# Mutations in a minibinder against a Carboxydothermus sensory box protein

The target is a sensory box protein from Carboxydothermus.

Target sequence: MNLTTIRRYALDILDNINDGVFVTNKKRKIIYWNKAAVEITGKTRKEVLNKSCYEVMNFPQNDQGKCLCENNCPLLSTIKEGKAIKRYRTIFTKGEEKITLEVSTSPIINPLGQVLGGVAVFREIKD

Starting binder sequence: DEREIILRIAERDDEDELDKIIEKKFKKFREKFKKAKNIGDPERKIIVYLINLLIAIDKGEINPNKILKIILDIW

Computed backbone of the complex, before any changes:
């Protein structure tokens, strides 16, 4: 089994998904940011890598305008509780434009049951 | 099911046949995600498993059977 080829296949799939995908460690620092995430947010991997997800997402807000800030973040809950949170909505500021994102979070759990971080999958909701 | 067939090939240590099966599965996966308008629970699980696979490779995991089990979990 050629691990370099398998690694390339996995990255190719992640970079060809139409939804944005990012991964954080337990401190919510971004360690992976796919191609769709760049396209949706306008933020490059260089701009976001090793930054907190709530800094990158411009202190995301729910559709009622309430800040999903550092202490009310669904990704934080996913990491602390090891449980997925599905299809919540937040407002992302892209330059001067506000767009609505639908986001789902999932924990990354090693074979010992330890949570290593979280995954966020998101897309733009129009209308 | 297809998972059991792959496990039997891995037990025989037939690396060429296994590589072809894995390559075909990843190709089908790539095409499925290209055409998907919505990503639901099954697709999100696959994404998490791909990330776990990348973590295992980056940690220098060299046990083919452990990597194979991670790959099988995405099916």
């Amino acid at each position: 089994m050629n691990l370099t080829t398998i690694r390339r296949y996995a990255l190719d799939i992640l970079d060809n998904i139409n939804d944005g995908v990012f991964v954080t460690n337990k401190k919510r620092k971004i360690i992976y940011w796919n191609k769709a995430a760049v396209e949706i947010t306008g933020k490059t991997r260089k701009e976001v890598l090793n930054k907190s997800c709530y800094e990158v997402m411009n202190f995301p807000q729910n559709d009622q305008g309430k800040c999903l800030c550092e202490n009310n973040c669904p990704l934080l809950s996913t990491i602390k509780e090891g449980k997925a949170i599905k299809r919540y909505r937040t407002i992302f500021t892209k330059g001067e434009e506000k767009i609505t994102l639908e986001v789902s979070t999932s924990p990354i759990i090693n074979p010992l049951g330890q949570v290593l971080g979280g995954v966020a999958v998101f897309r733009e909701i129009k209308d | 099911d297809e998972r059991e067939i792959i496990l039997r090939i891995a037990e025989r240590d037939d690396e060429d046949e296994l590589d072809k099966i894995i390559e075909k599965k990843f190709k089908k996966f790539r095409e499925k995600f290209k055409k998907a308008k919505n990503i639901g629970d099954p697709e999100r699980k696959i994404i998490v498993y791909l990330i776990n696979l990348l973590i295992a490779i980056d940690k220098g995991e060299i046990n083919p059977n452990k990597i194979l089990k991670i790959i099988l979990d995405i099916w």

Every structure and outcome described here comes from a computational prediction of the interface, and none from a laboratory measurement.

Trial 1. The binder variant F26→M + N38→H + E61→N ranks lower than the starting design, which remains the parent sequence. F26, in the binder's second helix, lies against target I6, Y9 and I13, whereas methionine no longer reaches I6. H38 still touches target R123 but lacks the hydrogen bond made by N38. Position 61 gives up a marginal contact with target L3, and binder E23 loses its hydrogen bond to target Y9. Reduced packing and lost hydrogen bonds may both contribute.

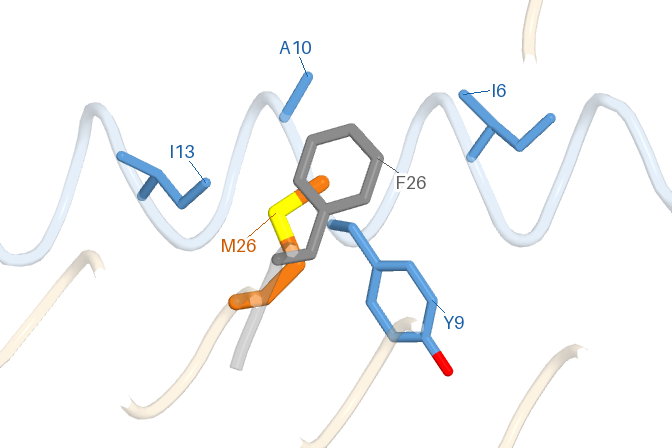
F26→M beside target I6, Y9, A10 and I13, with the old side chain in gray, the new one in orange and target residues in blue. The close-ups each come from a single predicted structure, whose polar contacts are dashed; a bond that most other predictions lack is treated as absent in the text.

Trial 2. I39→L + L54→P is predicted to be severely damaging. In the parent sequence, loop residue I39 contacts target I17, D19 and V121, while L54 in the third helix covers target R7, A10 and L11. The variant cannot be placed reliably on the target. Proline lacks a backbone amide hydrogen and tends to break helices, making it the likelier cause, although the mutations are not tested separately.

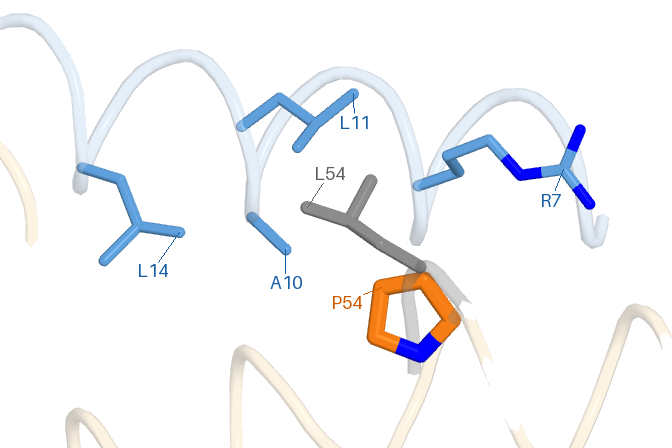
L54→P with target R7, A10, L11 and L14.

Trial 3. I9→L is predicted to be tolerated, ranking about level with the parent sequence, and is not retained. Neither side chain makes a consistent target contact from this position in the first helix, which fits the neutral result of exchanging similar hydrophobic residues.

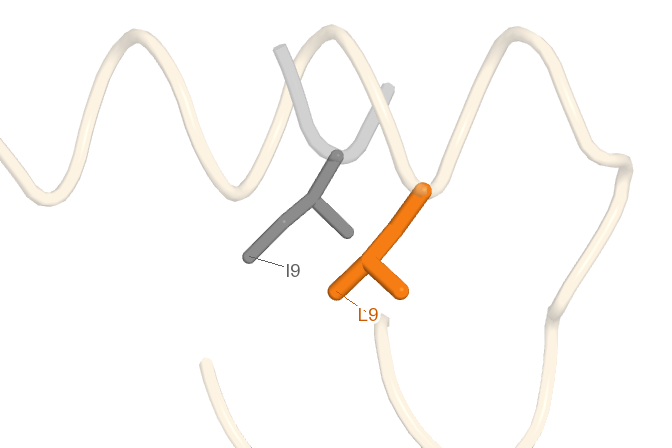
I9→L, with no target residue near enough to show.

Trial 4. L18→K + D41→Y scores far below the parent sequence. Binder L18 has no regular target partner, but D41 in the third helix forms a salt bridge with target K86, which tyrosine cannot reproduce. No dependable arrangement of the complex emerges. The missing charge pair could be responsible, as could a disturbance of the binder's own packing by lysine.

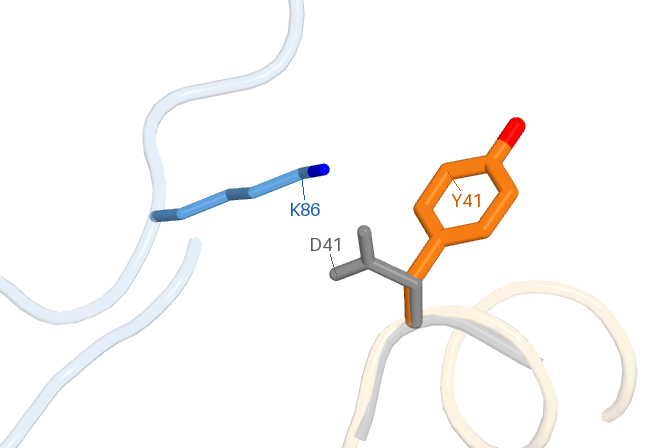
D41→Y next to target K86.

Trial 5. E23→Y + E61→M is predicted to destabilize the complex. Y23 stays against target Y9 but lacks the glutamate's hydrogen bond to it. M61 grazes target P111 where E61 grazed target L3, and binder L18 gains a contact with target M1. These contacts may not make up for the lost polar interaction, though neither mutation is isolated.

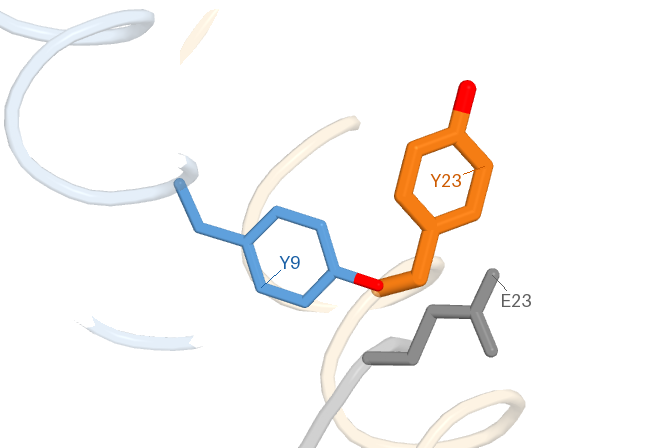
E23→Y beside target Y9.

Trial 6. I51→V + I67→M ranks lower than the parent sequence. Valine keeps the contacts of I51 with V23, I108 and V119 on the target's strands. In the fourth helix, however, M67 lets go of target M1 and L3, and elsewhere binder I47 loses target L14. This lost hydrophobic packing plausibly outweighs new contacts from binder L18 to target M1 and from binder R30 to target N16.

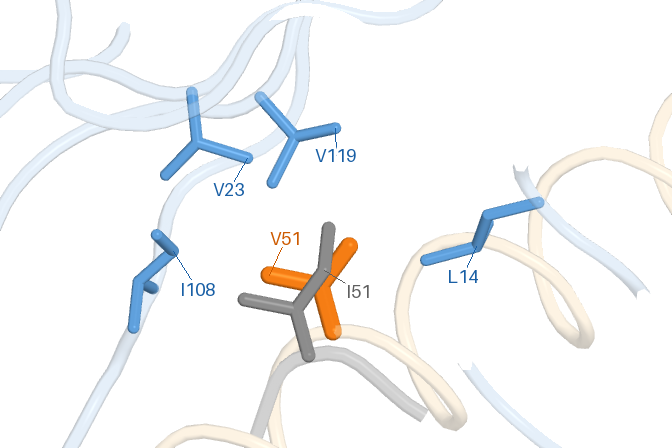
I51→V among target L14, V23, I108 and V119.

Trial 7. D41→W on its own is predicted to be damaging. The aspartate's salt bridge and packing with target K86 disappear, and tryptophan only brushes target S104. A small acidic side chain appears to suit this positively charged part of the target better than a bulky aromatic one.

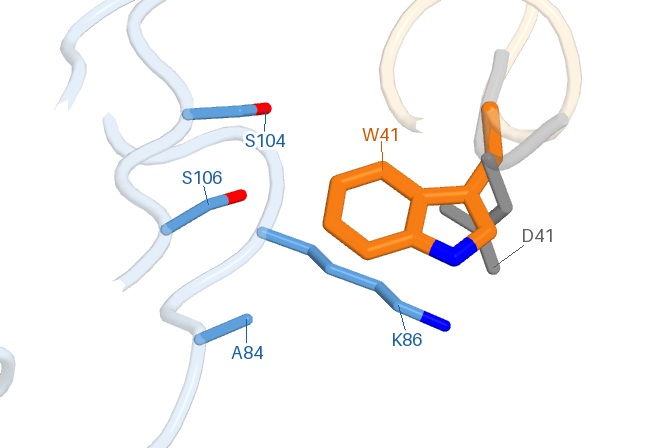
D41→W with target A84, K86, S104 and S106.

Trial 8. R44→N leaves the ranking essentially unchanged and is not carried forward. The arginine's contact with target S104 is lost, along with the hydrogen bond from binder N38 to target R123 and the contact from binder I39 to target D19. Binder D41 switches its salt bridge from target K86 to R123, while binder P42 meets target K86 and R87. This region seems able to trade one set of contacts for another.

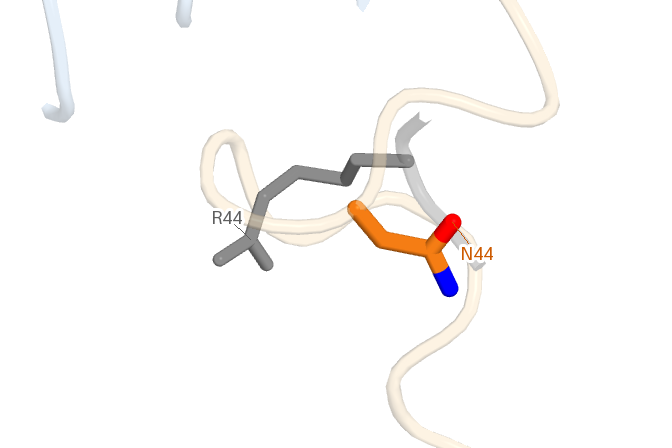
R44→N, with the old binder superimposed on the new pose and no target residue close enough to show.

Trial 9. I9→L + D19→Q is predicted to be advantageous, and both mutations enter the parent sequence. Binder D19, in the second helix, only skims target M1 and N2, whereas the longer glutamine rests against N2 and hydrogen bonds to its backbone. L9 still has no consistent target contact and is neutral alone in trial 3, so Q19 probably accounts for the gain. Binder R30 also gains packing with target N16, while binder L50 loses target L14. The hydrogen bond from binder E23 to target Y9 disappears too, suggesting that its loss is not the whole explanation for trials 1 and 5.

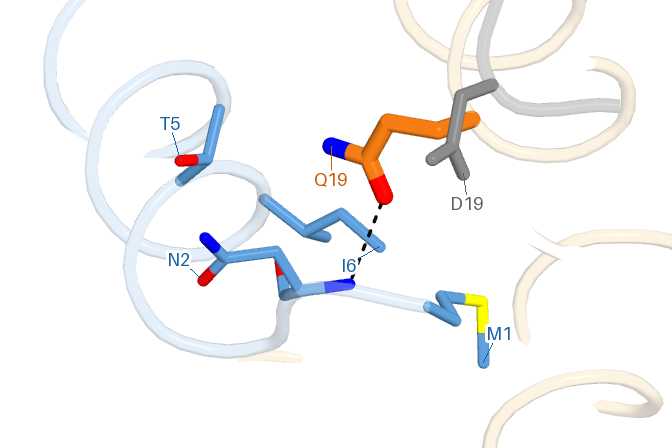
D19→Q with target M1, N2, T5 and I6.

Trial 10. F26→R scores far below the new parent sequence. The phenylalanine ring covers I6, Y9 and I13 on a target helix, and with arginine the binder has no credible docked position. The likely cost is placing a charge against a largely nonpolar surface.

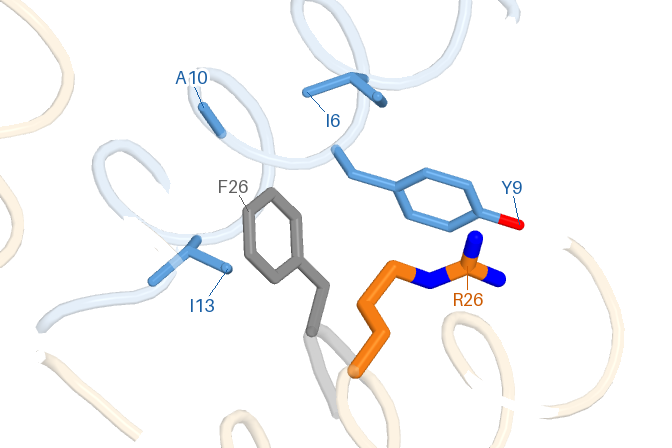
F26→R overlaid on the earlier design's pose, with target I6, Y9, A10 and I13.

Trial 11. K37→Q + D41→N + L53→I is predicted to destabilize the complex severely. Binder K37 has only a glancing contact with target D19, D41 pairs with target K86, and L53 lies against target I6. The variant's placement is too uncertain to assign new contacts. Loss of the negative charge at position 41 is shared with trials 4 and 7, but the other mutations, including a β-branched residue in the third helix, may also matter.

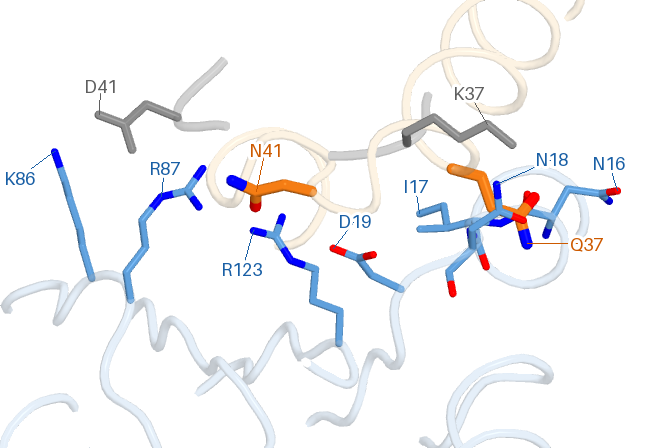
D41→N and K37→Q overlaid on the earlier design's pose, with target N16, I17, N18, D19, K86, R87 and R123.

Trial 12. E15→Y + I47→E + P64→F ranks far lower than the parent sequence. Before mutation, E15 hydrogen bonds to the backbone of target M1, I47 contacts target I17, and P64 just reaches target M1. No reliable complex is predicted afterwards. A carboxylate in the hydrophobic surroundings of position 47 is a plausible cause, though its effect cannot be separated from the others.

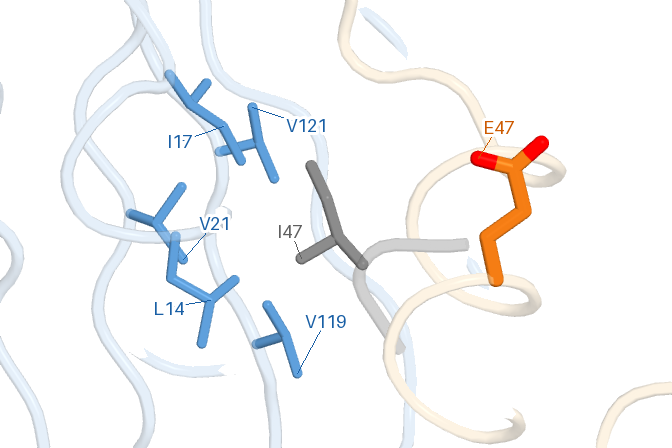
I47→E overlaid on the earlier design's pose, with target L14, I17, V21, V119 and V121.

Trial 13. I55→F + P64→W is predicted to be damaging. F55 keeps the isoleucine's contact with target I108 and adds target I31, while W64 settles against target M1 and L3. Meanwhile, binder Q19 loses its hydrogen bond to target N2, binder K34 its backbone hydrogen bond to target N18, and binder I67 its contact with target M1. The larger rings may gain their contacts by displacing useful ones.

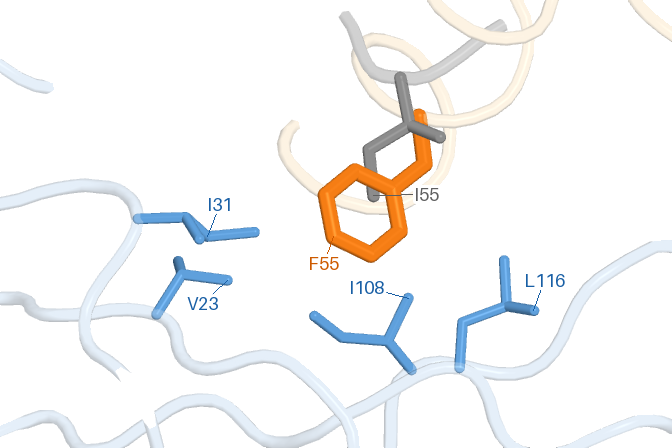
I55→F among target V23, I31, I108 and L116.

Trial 14. L68→K is predicted to stabilize the complex and joins the parent sequence. Leucine at this fourth-helix position scarcely reaches target M1, but lysine lies against it. Its long aliphatic stem can plausibly cover the methionine while its charge stays in solvent. Binder E15 also gains packing with target M1, and binder L50 regains target L14. The gain comes despite lost packing from binder R30 to target N16 and binder I67 to target M1, and a lost backbone hydrogen bond between binder K34 and target N18.

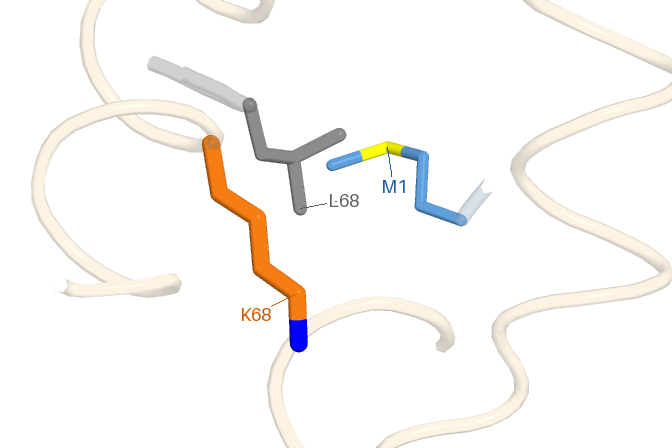
L68→K beside target M1.

Trial 15. R30→L scores below the parent sequence. From the second helix, arginine makes a salt bridge with target D12 and a hydrogen bond with target N16. Leucine replaces these with packing against target I13 and N16, and binder I47 picks up target V121. In this background, the added packing apparently does not repay the lost polar interactions.

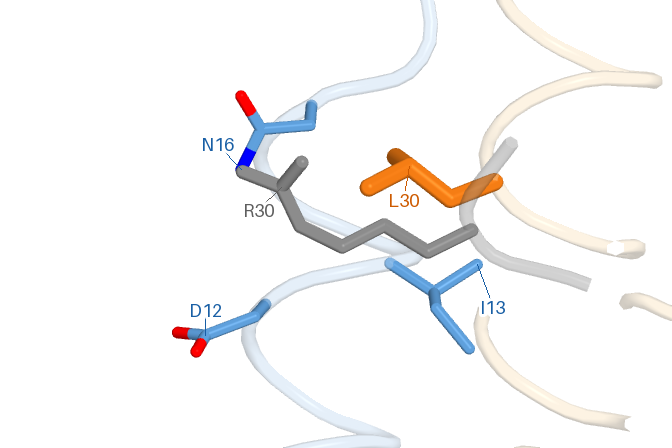
R30→L with target D12, I13 and N16.

Trial 16. R30→L + I51→V + I62→Y scores above the parent sequence, and all three mutations are kept. L30 again trades the arginine's polar interactions for packing with target I13 and N16, and V51 retains target V23, I108 and V119. Loop residue 62, previously without a regular partner, now lightly touches target N110 and P111, and binder K34 gains target N16. The contacts do not readily explain this result. R30→L ranks lower alone, I51→V ranks lower alongside I67→M, and I62→Y is never tested alone, so the credit belongs to the combination.

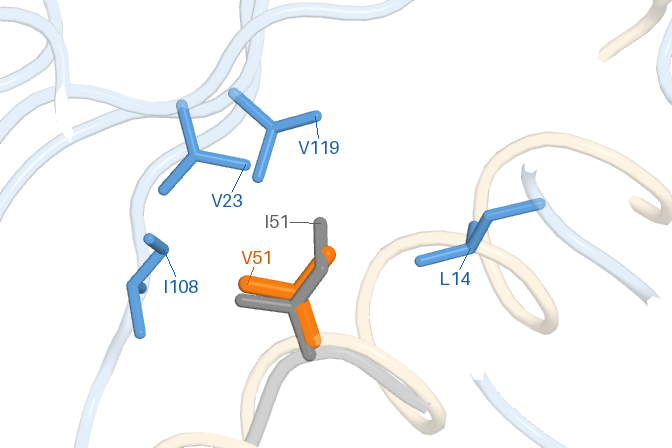
I51→V with target L14, V23, I108 and V119.

The best design is that of trial 16, which carries I9→L + D19→Q + R30→L + I51→V + I62→Y + L68→K. It ranks far higher than the starting design, and its interface is predicted with confidence.

Final binder sequence: DEREIILRLAERDDEDELQKIIEKKFKKFLEKFKKAKNIGDPERKIIVYLVNLLIAIDKGEYNPNKIKKIILDIW

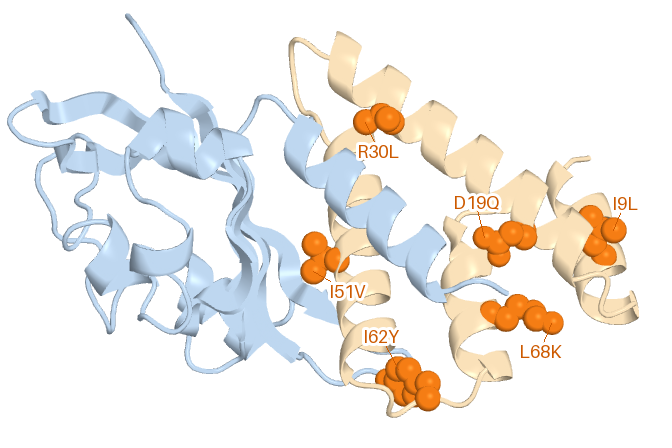
The final complex, with the target in pale blue, the binder in pale orange and side chains that differ from the start as orange spheres.

The predictions favor a hydrophobic interface built on the binder's second and third helices. Aromatic F26, F29 and F33 and aliphatic I47, L50 and L54 cover the target's helical surface from I6 to I17, while binder V51 and I55 meet the target strands around I108. Near the target's N-terminus, the preferred binder residues are glutamine at 19, hydrogen bonding to the backbone of target N2, and lysine at 68, resting on target M1.

Around this core, the predictions favor an acidic residue at binder position 41, facing target K86 or R123. Binder D58 also pairs with target R7, although no trial tests it. At binder position 30, arginine is preferred to leucine as a single exchange, and leucine ranks higher only together with V51 and Y62. The clearest changes to avoid are a positive charge at binder position 26 and a bulky uncharged residue at 41. Combined mutations also argue, less directly, against proline at 54, a charge at 47 and large aromatic rings at both 55 and 64.